# Shaping an antibody against a staphylococcal helix-turn-helix protein

The target is a helix-turn-helix domain-containing protein from Staphylococcus, possibly a single domain of it. The binding site spans helical surfaces and neighboring loops.

Target sequence: MTKRKNRDLIKFGSIVREHRMNLSLKKDTRSYFLDDRVRQGLIEYEDLSVKTLTNIENGYNLPSLSTLKILSTALEIDFFQLLADVYDYIPRQ

Starting antibody Fv: VH: EVQLVESGGGLVQPGGSLRLSCAASGFTFSKKKMHWVRQAPGKGLEWVSAINGDGDEIYYADSVKGRFTISRDNSKNTLYLQMNSLRAEDTAVYYCARLSIEIINGEVISHVWGQGTLVTVSS VL: DIQMTQSPSSLSASVGDRVTITCQASQDIEEELNWYQQKPGKAPKLLIYDANELDTGVPSRFSGSGSGTDFTFTISSLQPEDIATYYCQQAYDYPYTFGQGTKVEIK

A model of the two together, with the target as the first chain:
């Protein structure tokens, strides 16, 4: 079964991508971001994969609360602020 | 409306100097990495330089390193390119660009490019 | 520096034809590839990012595929408004680099 983008998740993921890009790291790639966050001691290698981050940013997956907490630390943004930023784009089931 | 407007292009002799400006509006300029991209007449696109939101990470193409200086003034929402020791091969239309997205009023706004400003380096 | 080799340099096709443009990177760039459309006298417009993701508002006849070093851009059914020059661009590492462009014309 083919993964499908969700309209709300596209906006959710775009907010995550915007926060990542606004960190202004030396490279703009997701792999560099994750490697850099591990080097800074903010996350562990097993916390978040490039594939998982890609699917979140491109609107294919809603992250779990645990993953969103990891993202808030990696993005250096308060968890409740990140949640507030994405709140309107959490899909209703 | 999200806009980038370049200015400062013109005719200049080899060895001369020129300063380009790019006025930004409609987005959070101070948080966005900004780029200069040029295109010689009838030729392809060439990336020139980038600067991060804070102005402390700066990158240049080898062809302009040491001659061009990118800078920004976040209080004026303006990007600059100081071009020194100009050569004929620097003749091009110069674009400023935001090569990233922003969410504005619940809408995803894509990459933004200016209209370009022409720099002609000729005797 | 990462070199981007784009092929062909130009092509001519009829309305409704399938058009394919390829781009090869000199090293592994993962999926960090953009495709732009540029019409004469205009700035480039982003069509595709992350090798295969359509930008907002881009018609579904445009698509991209590939990863690593080999990438393909396709217009499934060429339309008159698609006359333009198309560029690939890697966003993997500075300096960012573009392919040399592909001019697409209608027969």
């Amino acid at each position: 079964m083919t993964k499908r983008k969700n309209r709300d998740l596209i906006k959710f993921g775009s907010i995550v991508r915007e926060h990542r890009m606004n960190l202004s790291l030396k490279k703009d790639t997701r792999s560099y971001f994750l490697d850099d966050r591990v080097r800074q001691g903010l996350i562990e290698y097993e916390d978040l994969s490039v594939k998982t981050l890609t699917n979140i940013e491109n609107g294919y997956n809603l992250p779990s609360l645990s993953t969103l907490k990891i993202l808030s630390t990696a993005l250096e943004i308060d968890f409740f602020q990140l949640l507030a930023d994405v709140y309107d784009y959490i899909p209703r089931q | 409306e999200v806009q980038l407007v370049e200015s400062g292009g013109g005719l200049v002799q080899p060895g001369g100097s020129l300063r380009l400006s790019c006025a930004a509006s409609g987005f959070t300029f101070s948080k966005k990495k900004m780029h200069w991209v040029r295109q010689a007449p009838g030729k392809g696109l060439e990336w020139v330089s980038a600067i991060n939101g804070d102005g402390d990470e700066i990158y240049y193409a080898d062809s302009v390193k040491g001659r061009f200086t990118i800078s920004r003034d976040n209080s004026k929402n303006t990007l600059y390119l100081q071009m020194n020791s100009l050569r004929a091969e620097d003749t091009a239309v110069y674009y400023c660009a935001r090569l990233s997205i922003e969410i504005i009023n619940g809408e995803v706004i894509s990459h933004v490019w200016g209209q370009g400003t022409l720099v002609t380096v000729s005797s | 520096d990462i070199q981007m080799t784009q092929s062909p340099s130009s092509l001519s096709a009829s309305v409704g034809d399938r058009v394919t443009i390829t781009c090869q990177a000199s090293q592994d760039i993962e999926e960090e590839l953009n495709w732009y459309q540029q019409k004469p006298g205009k700035a480039p417009k982003l069509l595709i990012y992350d090798a295969n993701e359509l930008d907002t508002g881009v018609p579904s006849r445009f698509s991209g595929s590939g990863s690593g070093t080999d990438f393909t851009f396709t217009i499934s059914s060429l339309q008159p408004e698609d006359i333009a020059t198309y560029y690939c661009q890697q966003a993997y590492d500075y300096p960012y680099t573009f392919g040399q462009g592909t001019k697409v014309e209608i027969k």

Numbering runs sequentially along each chain. Initially, the heavy-chain loop CDR-H3 lies along the target helix bearing Ser14, Arg17 and Glu18, both chains meet the target loop around Asp28, and light-chain CDR-L2 reaches target Arg30 and Asn58.

All structures and outcomes here are computed predictions, with nothing measured at the bench. Each variant is built from and compared with the best design so far, and its swaps carry forward only if it takes that place.

## 1. What do heavy-chain p.Lys33Arg and light-chain p.Asp93Asn do?

Predicted binding stays about the same, so the starting design remains. In CDR-H1, arginine reproduces lysine's salt bridge to target Asp28 and hydrogen bond to the target Leu25 backbone. In CDR-L3, asparagine trades a salt bridge with target Lys27 for a hydrogen bond. Both retain their partners, which may explain the tolerance.

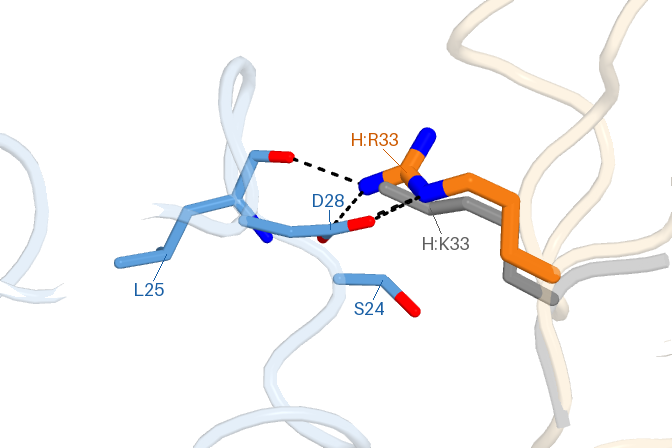
Heavy-chain p.Lys33Arg near target Ser24, Leu25 and Asp28, with the old side chain gray, the new one orange and target residues blue. In every panel, a dashed line is a polar contact in that particular model; the text goes by what most predictions agree on, which may be fewer bonds.

## 2. How do heavy-chain p.Lys32His and p.Tyr59Trp fare with light-chain p.Glu32Ala?

They are predicted to boost binding, giving a new best design so far. In CDR-H2, tryptophan lays its broad ring against target Lys26, replacing a hydrogen bond to that residue's backbone. Histidine gives up lysine's bonds to target Glu18 and Asn22, and alanine only grazes target Thr29. The new packing may outweigh these losses, but no swap is tested alone.

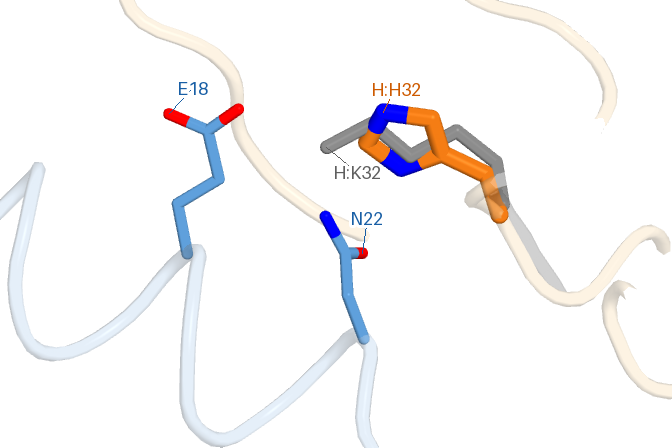
Heavy-chain p.Lys32His near target Glu18 and Asn22.

## 3. What follows from heavy-chain p.Ser100Ile with light-chain p.Glu30Thr and p.Tyr49Lys?

This variant is predicted to diminish binding greatly. Isoleucine gains packing against target Glu18 and Met21, but neighboring heavy-chain Ile101 leaves target Ser14 and Arg17. Threonine loses the hydrogen bond to target Ser31. At framework position 49, a ring resting on target Arg17 becomes a positive side chain that the arginine may repel.

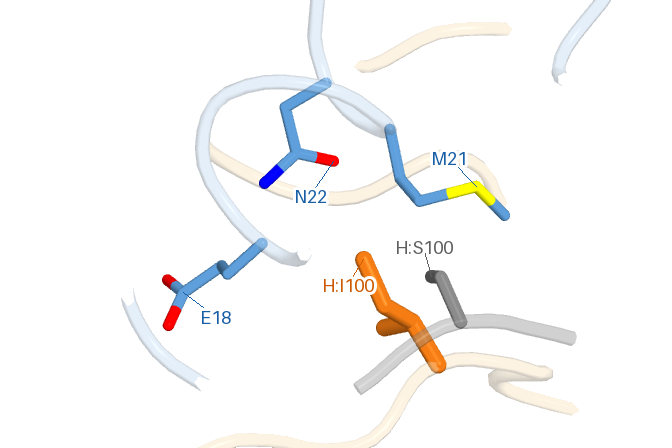
Heavy-chain p.Ser100Ile near target Glu18, Met21 and Asn22.

## 4. What about heavy-chain p.Asp54Glu and p.Ile103Val?

The pair is predicted to boost binding and becomes the best design so far. Valine preserves packing against target Ser14 and Ile15 and restores a backbone hydrogen bond to target Glu18, while heavy-chain Ile101 gains contact there too. The smaller side chain may seat CDR-H3 more snugly. Glutamate, like aspartate, only brushes target Ser24, though it could also contribute.

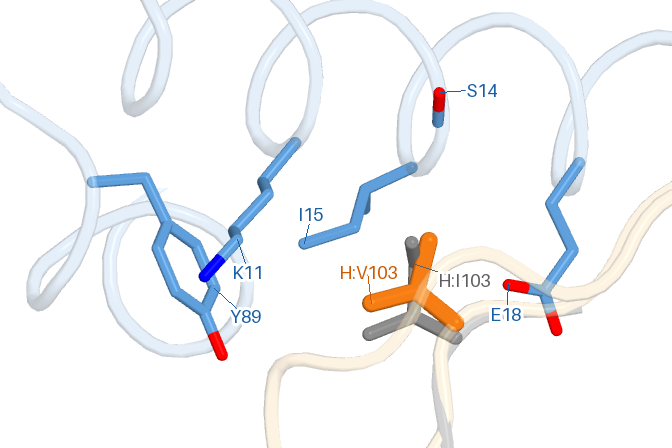
Heavy-chain p.Ile103Val near target Ser14, Ile15 and Glu18.

## 5. How do heavy-chain p.Lys33Asn, p.Ser100Ile and p.Gly106Trp affect binding?

Together they are predicted to diminish it sharply. Asparagine hydrogen-bonds to target Ser24 but forfeits the salt bridge to target Asp28. Tryptophan reaches target Asp88 and Tyr89, yet heavy-chain Ile101 loses its hold on the helix. A similar loss accompanies the earlier p.Ser100Ile variant, suggesting that bulk at position 100 displaces its neighbor.

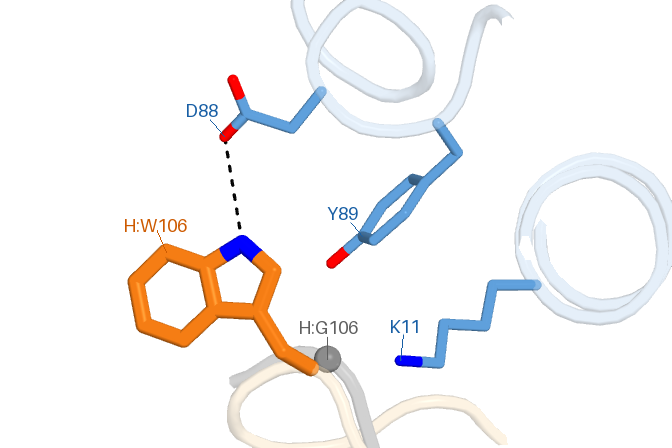
Heavy-chain p.Gly106Trp near target Lys11, Asp88 and Tyr89.

## 6. What happens with heavy-chain p.Glu54Arg and light-chain p.Tyr92Ile and p.Asp93Tyr?

The set is predicted to diminish binding severely, and its placement is too uncertain to read new contacts. It removes the tyrosine packed against target Thr29 and the aspartate paired with target Lys27. Adding positive charge near this lysine-bearing target loop may also hurt.

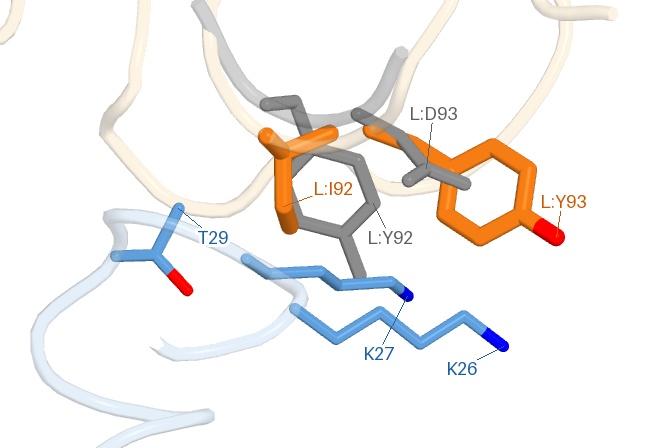
Light-chain p.Tyr92Ile and p.Asp93Tyr near target Lys26, Lys27 and Thr29.

## 7. Where do light-chain p.Tyr49Arg, p.Tyr92Asn and p.Tyr94Lys lead?

They are predicted to diminish binding substantially. Lysine turns a hydrogen bond with target Asp28 into a salt bridge, and asparagine still touches target Thr29. However, the new arginine, despite bonding to target Asn58, sits close to target Arg17 and Arg30, where repulsion is plausible. Heavy-chain Ile101 also loses target Arg17.

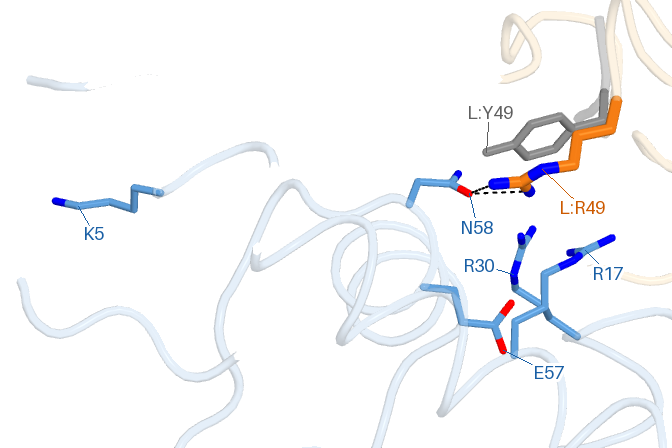
Light-chain p.Tyr49Arg near target Arg17, Arg30 and Asn58.

## 8. What comes of heavy-chain p.Gly53Gln and p.Glu54Leu with light-chain p.Tyr49Gln?

Predicted binding is essentially unchanged, and the swaps are not kept. Heavy-chain Gln53 hydrogen-bonds to target Ser24 and the backbone of target Met21 and Asn22, while leucine finds no lasting partner. Uncharged light-chain Gln49 hydrogen-bonds to target Arg17. Losses elsewhere, including the bond from light-chain Asp50 to target Asn58, may offset these gains.

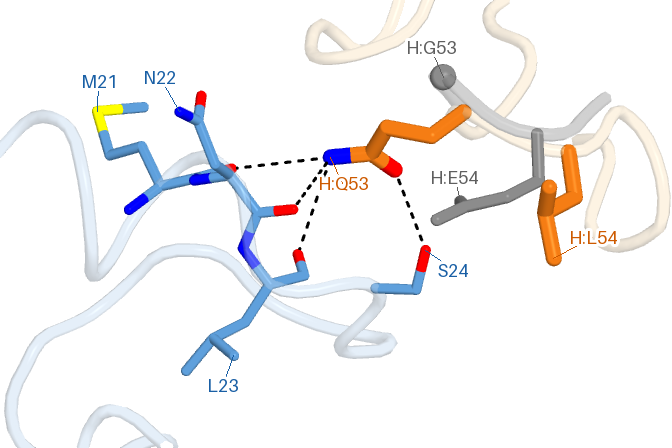
Heavy-chain p.Gly53Gln and p.Glu54Leu near target Met21, Asn22 and Ser24.

## 9. How do heavy-chain p.Gly53Leu and p.Gly106Arg combine with light-chain p.Tyr49Lys?

The combination is predicted to diminish binding greatly. Leucine packs against target Asn22 and arginine forms a salt bridge with target Asp88, but lysine again gives up tyrosine's packing on target Arg17. Positive charge at light-chain 49 is a recurring suspect, although replacing either flexible glycine could also strain a loop.

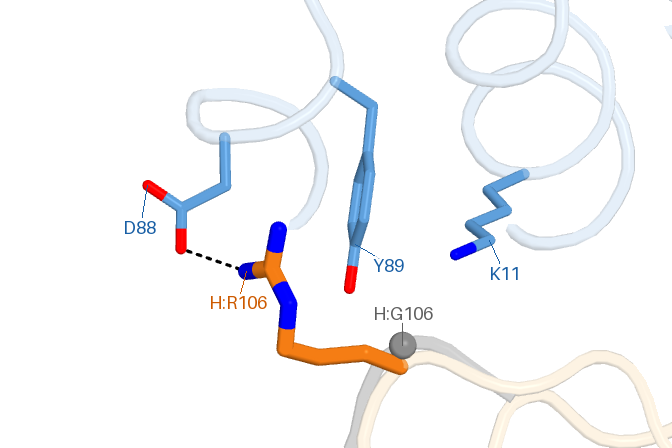
Heavy-chain p.Gly106Arg near target Lys11, Asp88 and Tyr89.

## 10. What do light-chain p.Tyr49Asp and p.Asp50Arg do?

These swaps are predicted to diminish binding steeply. The original Asp50 forms salt bridges with target Arg17 and Arg30. Arginine loses both, instead touching target Ser14, Arg17 and the Glu57 backbone, while light-chain Glu53 leaves target Tyr60. The new Asp49 makes no stable contact, so an acid one position over apparently cannot substitute.

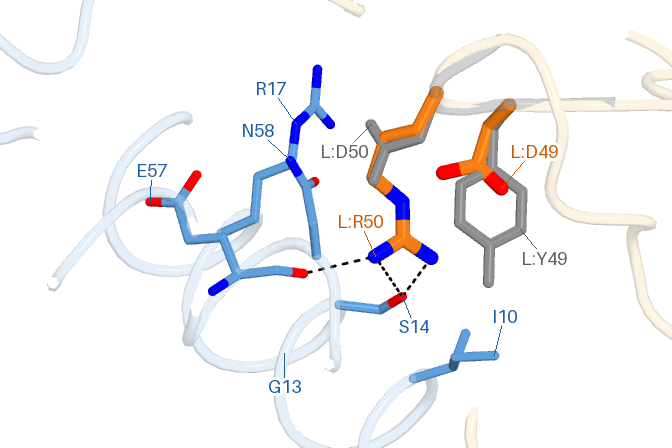
Light-chain p.Asp50Arg and p.Tyr49Asp near target Ser14, Arg17 and Glu57, with the old binder overlaid on the new pose.

## 11. What about heavy-chain p.Lys31Thr and p.Asn52Asp with light-chain p.Glu31Ile?

This trio is predicted to boost binding and is carried forward as the best design so far. Heavy-chain Thr31 gains a backbone hydrogen bond to target Asn22, Asp52 turns packing on target Ser24 into a hydrogen bond, and His32 now bonds to target Glu18. Isoleucine merely skims target Arg30 and Thr54. Better polar pairing may explain the gain, though the credit cannot be divided.

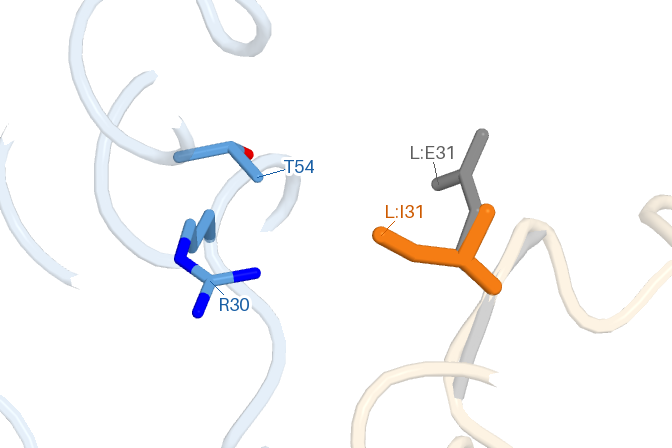
Light-chain p.Glu31Ile near target Arg30 and Thr54.

## 12. How do heavy-chain p.Lys33Arg, p.Ile101Phe and p.Glu102Asp fare?

They are predicted to diminish binding. Arginine keeps the salt bridge to target Asp28 but shifts its backbone partners from target Met21 and Leu23 to Leu25. Phenylalanine retains target Arg17 but loses Ser14. The shorter aspartate stops packing against target Glu18 while staying near its like charge, and heavy-chain Val103 loses its bond there, suggesting a looser CDR-H3.

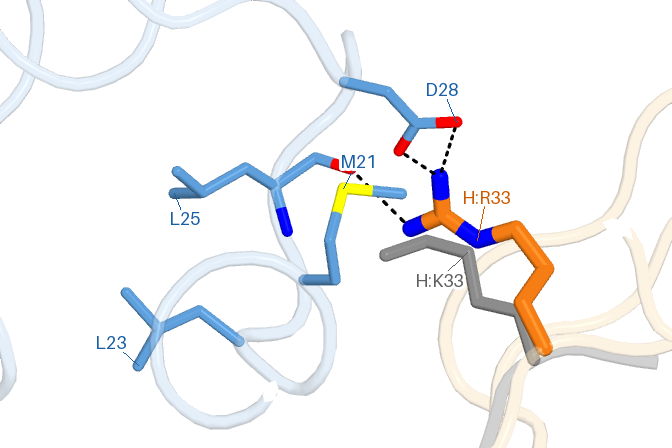
Heavy-chain p.Lys33Arg near target Met21, Leu23, Leu25 and Asp28.

## 13. What follows from heavy-chain p.His32Gln and p.Trp59Glu with light-chain p.Tyr92Asn?

Removing these rings is predicted to diminish binding. Glutamine loses the hydrogen bond to target Glu18, and asparagine only grazes target Thr29, where tyrosine packs. Glutamate makes no lasting contact with target Lys26 despite its opposite charge, suggesting that tryptophan's broad surface suits this spot better.

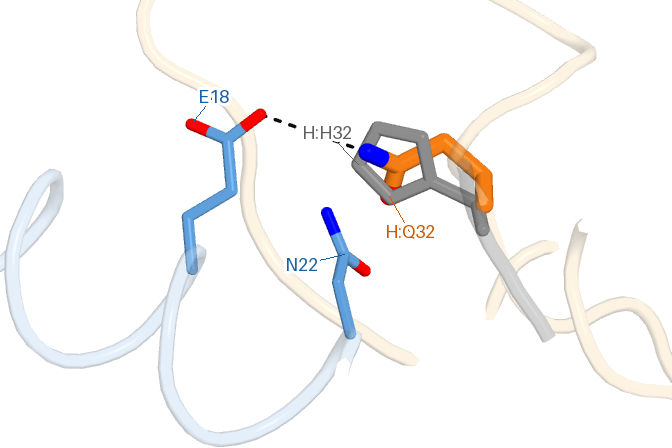
Heavy-chain p.His32Gln near target Glu18 and Asn22.

## 14. What happens with heavy-chain p.Val103Thr and p.Val108His plus light-chain p.Ala32Ile?

The variant is predicted to diminish binding markedly. Threonine touches target Lys11 but loses valine's contacts with target Ser14, Ile15 and Glu18. Histidine abandons target Lys11 and Ser14, and isoleucine only brushes target Thr29 and Arg30. The helix face seems to prefer nonpolar partners.

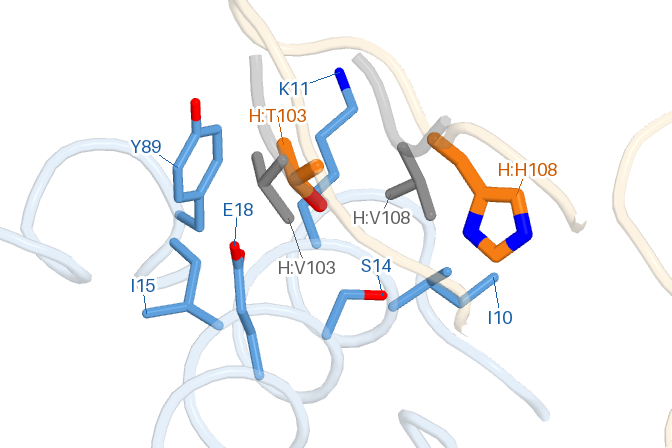
Heavy-chain p.Val103Thr and p.Val108His near target Lys11, Ser14 and Ile15.

## 15. What do heavy-chain p.Asp52Glu and light-chain p.Asp50Glu do?

Lengthening both acids is predicted to diminish binding greatly. Heavy-chain Glu52 touches target Ser24 without the former hydrogen bond. Light-chain Glu50 keeps its salt bridges to target Arg17 and Arg30 but approaches target Glu57, which may repel it. These modest contact changes do not fully explain so large a drop.

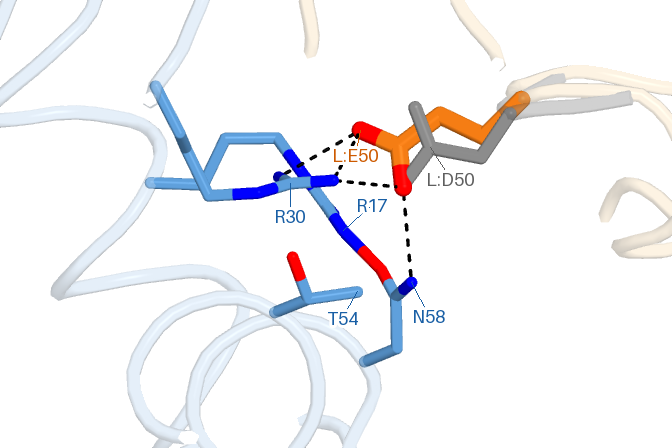
Light-chain p.Asp50Glu near target Arg17, Arg30 and Asn58.

## 16. Where do heavy-chain p.Glu57Leu and p.Ile101Phe lead?

Predicted binding holds roughly level, so neither is kept. Leucine packs against target Ser24 and Leu25, which glutamate only skims. Phenylalanine again loses target Ser14, and light-chain Tyr49 again leaves target Arg17. Gains and losses may cancel.

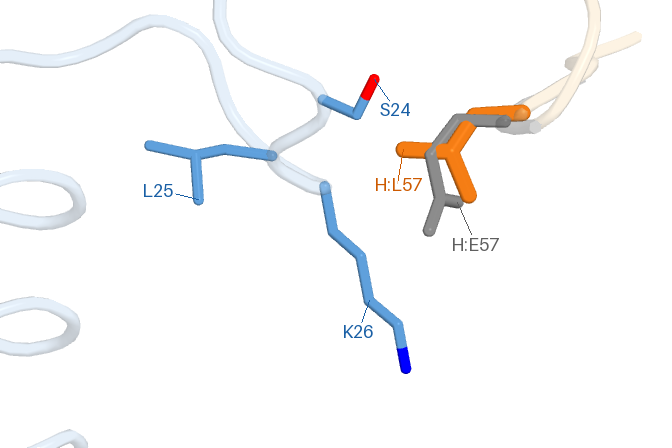
Heavy-chain p.Glu57Leu near target Ser24, Leu25 and Lys26.

## 17. How do light-chain p.Tyr49Phe, p.Asp50Gly and p.Tyr96Arg affect binding?

They are predicted to diminish it drastically, leaving no reliable model of the complex. Glycine removes the acid serving target Arg17 and Arg30, while the tyrosines that contact target Arg17 and Asp28 are both replaced. The lost charge pairing is a plausible cause, but it is not isolated.

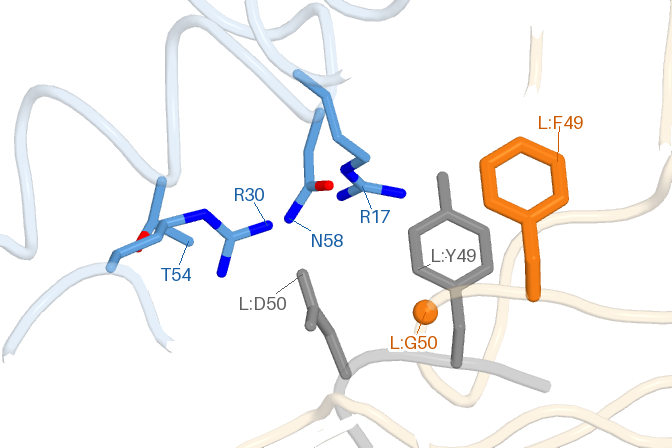
Light-chain p.Asp50Gly and p.Tyr49Phe near target Arg17, Arg30 and Asn58.

## What the target wants

Variant 11 is the best overall, with a confidently modelled interface and far better predicted binding than the start. It carries heavy-chain p.Lys31Thr, p.Lys32His, p.Asn52Asp, p.Asp54Glu, p.Tyr59Trp and p.Ile103Val, plus light-chain p.Glu31Ile and p.Glu32Ala.

Final sequences: VH: EVQLVESGGGLVQPGGSLRLSCAASGFTFSTHKMHWVRQAPGKGLEWVSAIDGEGDEIWYADSVKGRFTISRDNSKNTLYLQMNSLRAEDTAVYYCARLSIEVINGEVISHVWGQGTLVTVSS VL: DIQMTQSPSSLSASVGDRVTITCQASQDIEIALNWYQQKPGKAPKLLIYDANELDTGVPSRFSGSGSGTDFTFTISSLQPEDIATYYCQQAYDYPYTFGQGTKVEIK

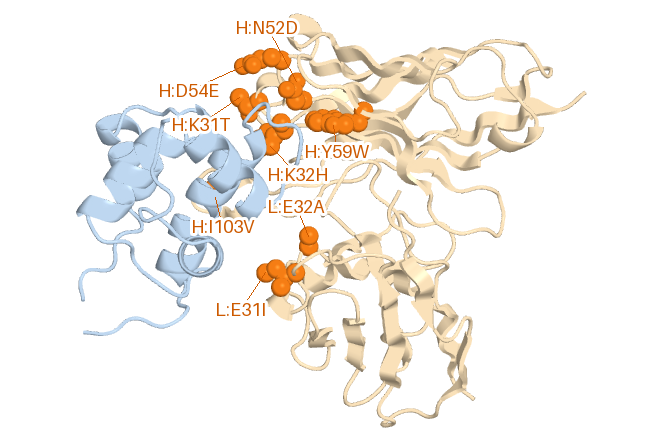
The final complex, with the target pale blue, the binder pale orange and side chains that differ from the start as orange spheres.

Along the target helix from Lys11 to Glu18, the predictions favor compact nonpolar side chains at heavy-chain 101, 103 and 108, with small residues at 100 and 106. Around the following loop, they favor hydrogen bonds from heavy-chain Thr31 and Asp52 to target Asn22 and Ser24, a tryptophan at heavy-chain 59 against target Lys26, and a positive heavy-chain 33 joining light-chain Tyr94 and Tyr96 at target Asp28. Heavy-chain His32 supplies a hydrogen bond to target Glu18.

For target Arg17 and Arg30, they favor a short acid at light-chain 50 beside an uncharged tyrosine or glutamine at 49. Since the swaps come in groups, the warnings are inferences: avoid positive charge at light-chain 49 and 50, longer acids at light-chain 50 and heavy-chain 52, and polar replacements for the CDR-H3 valines.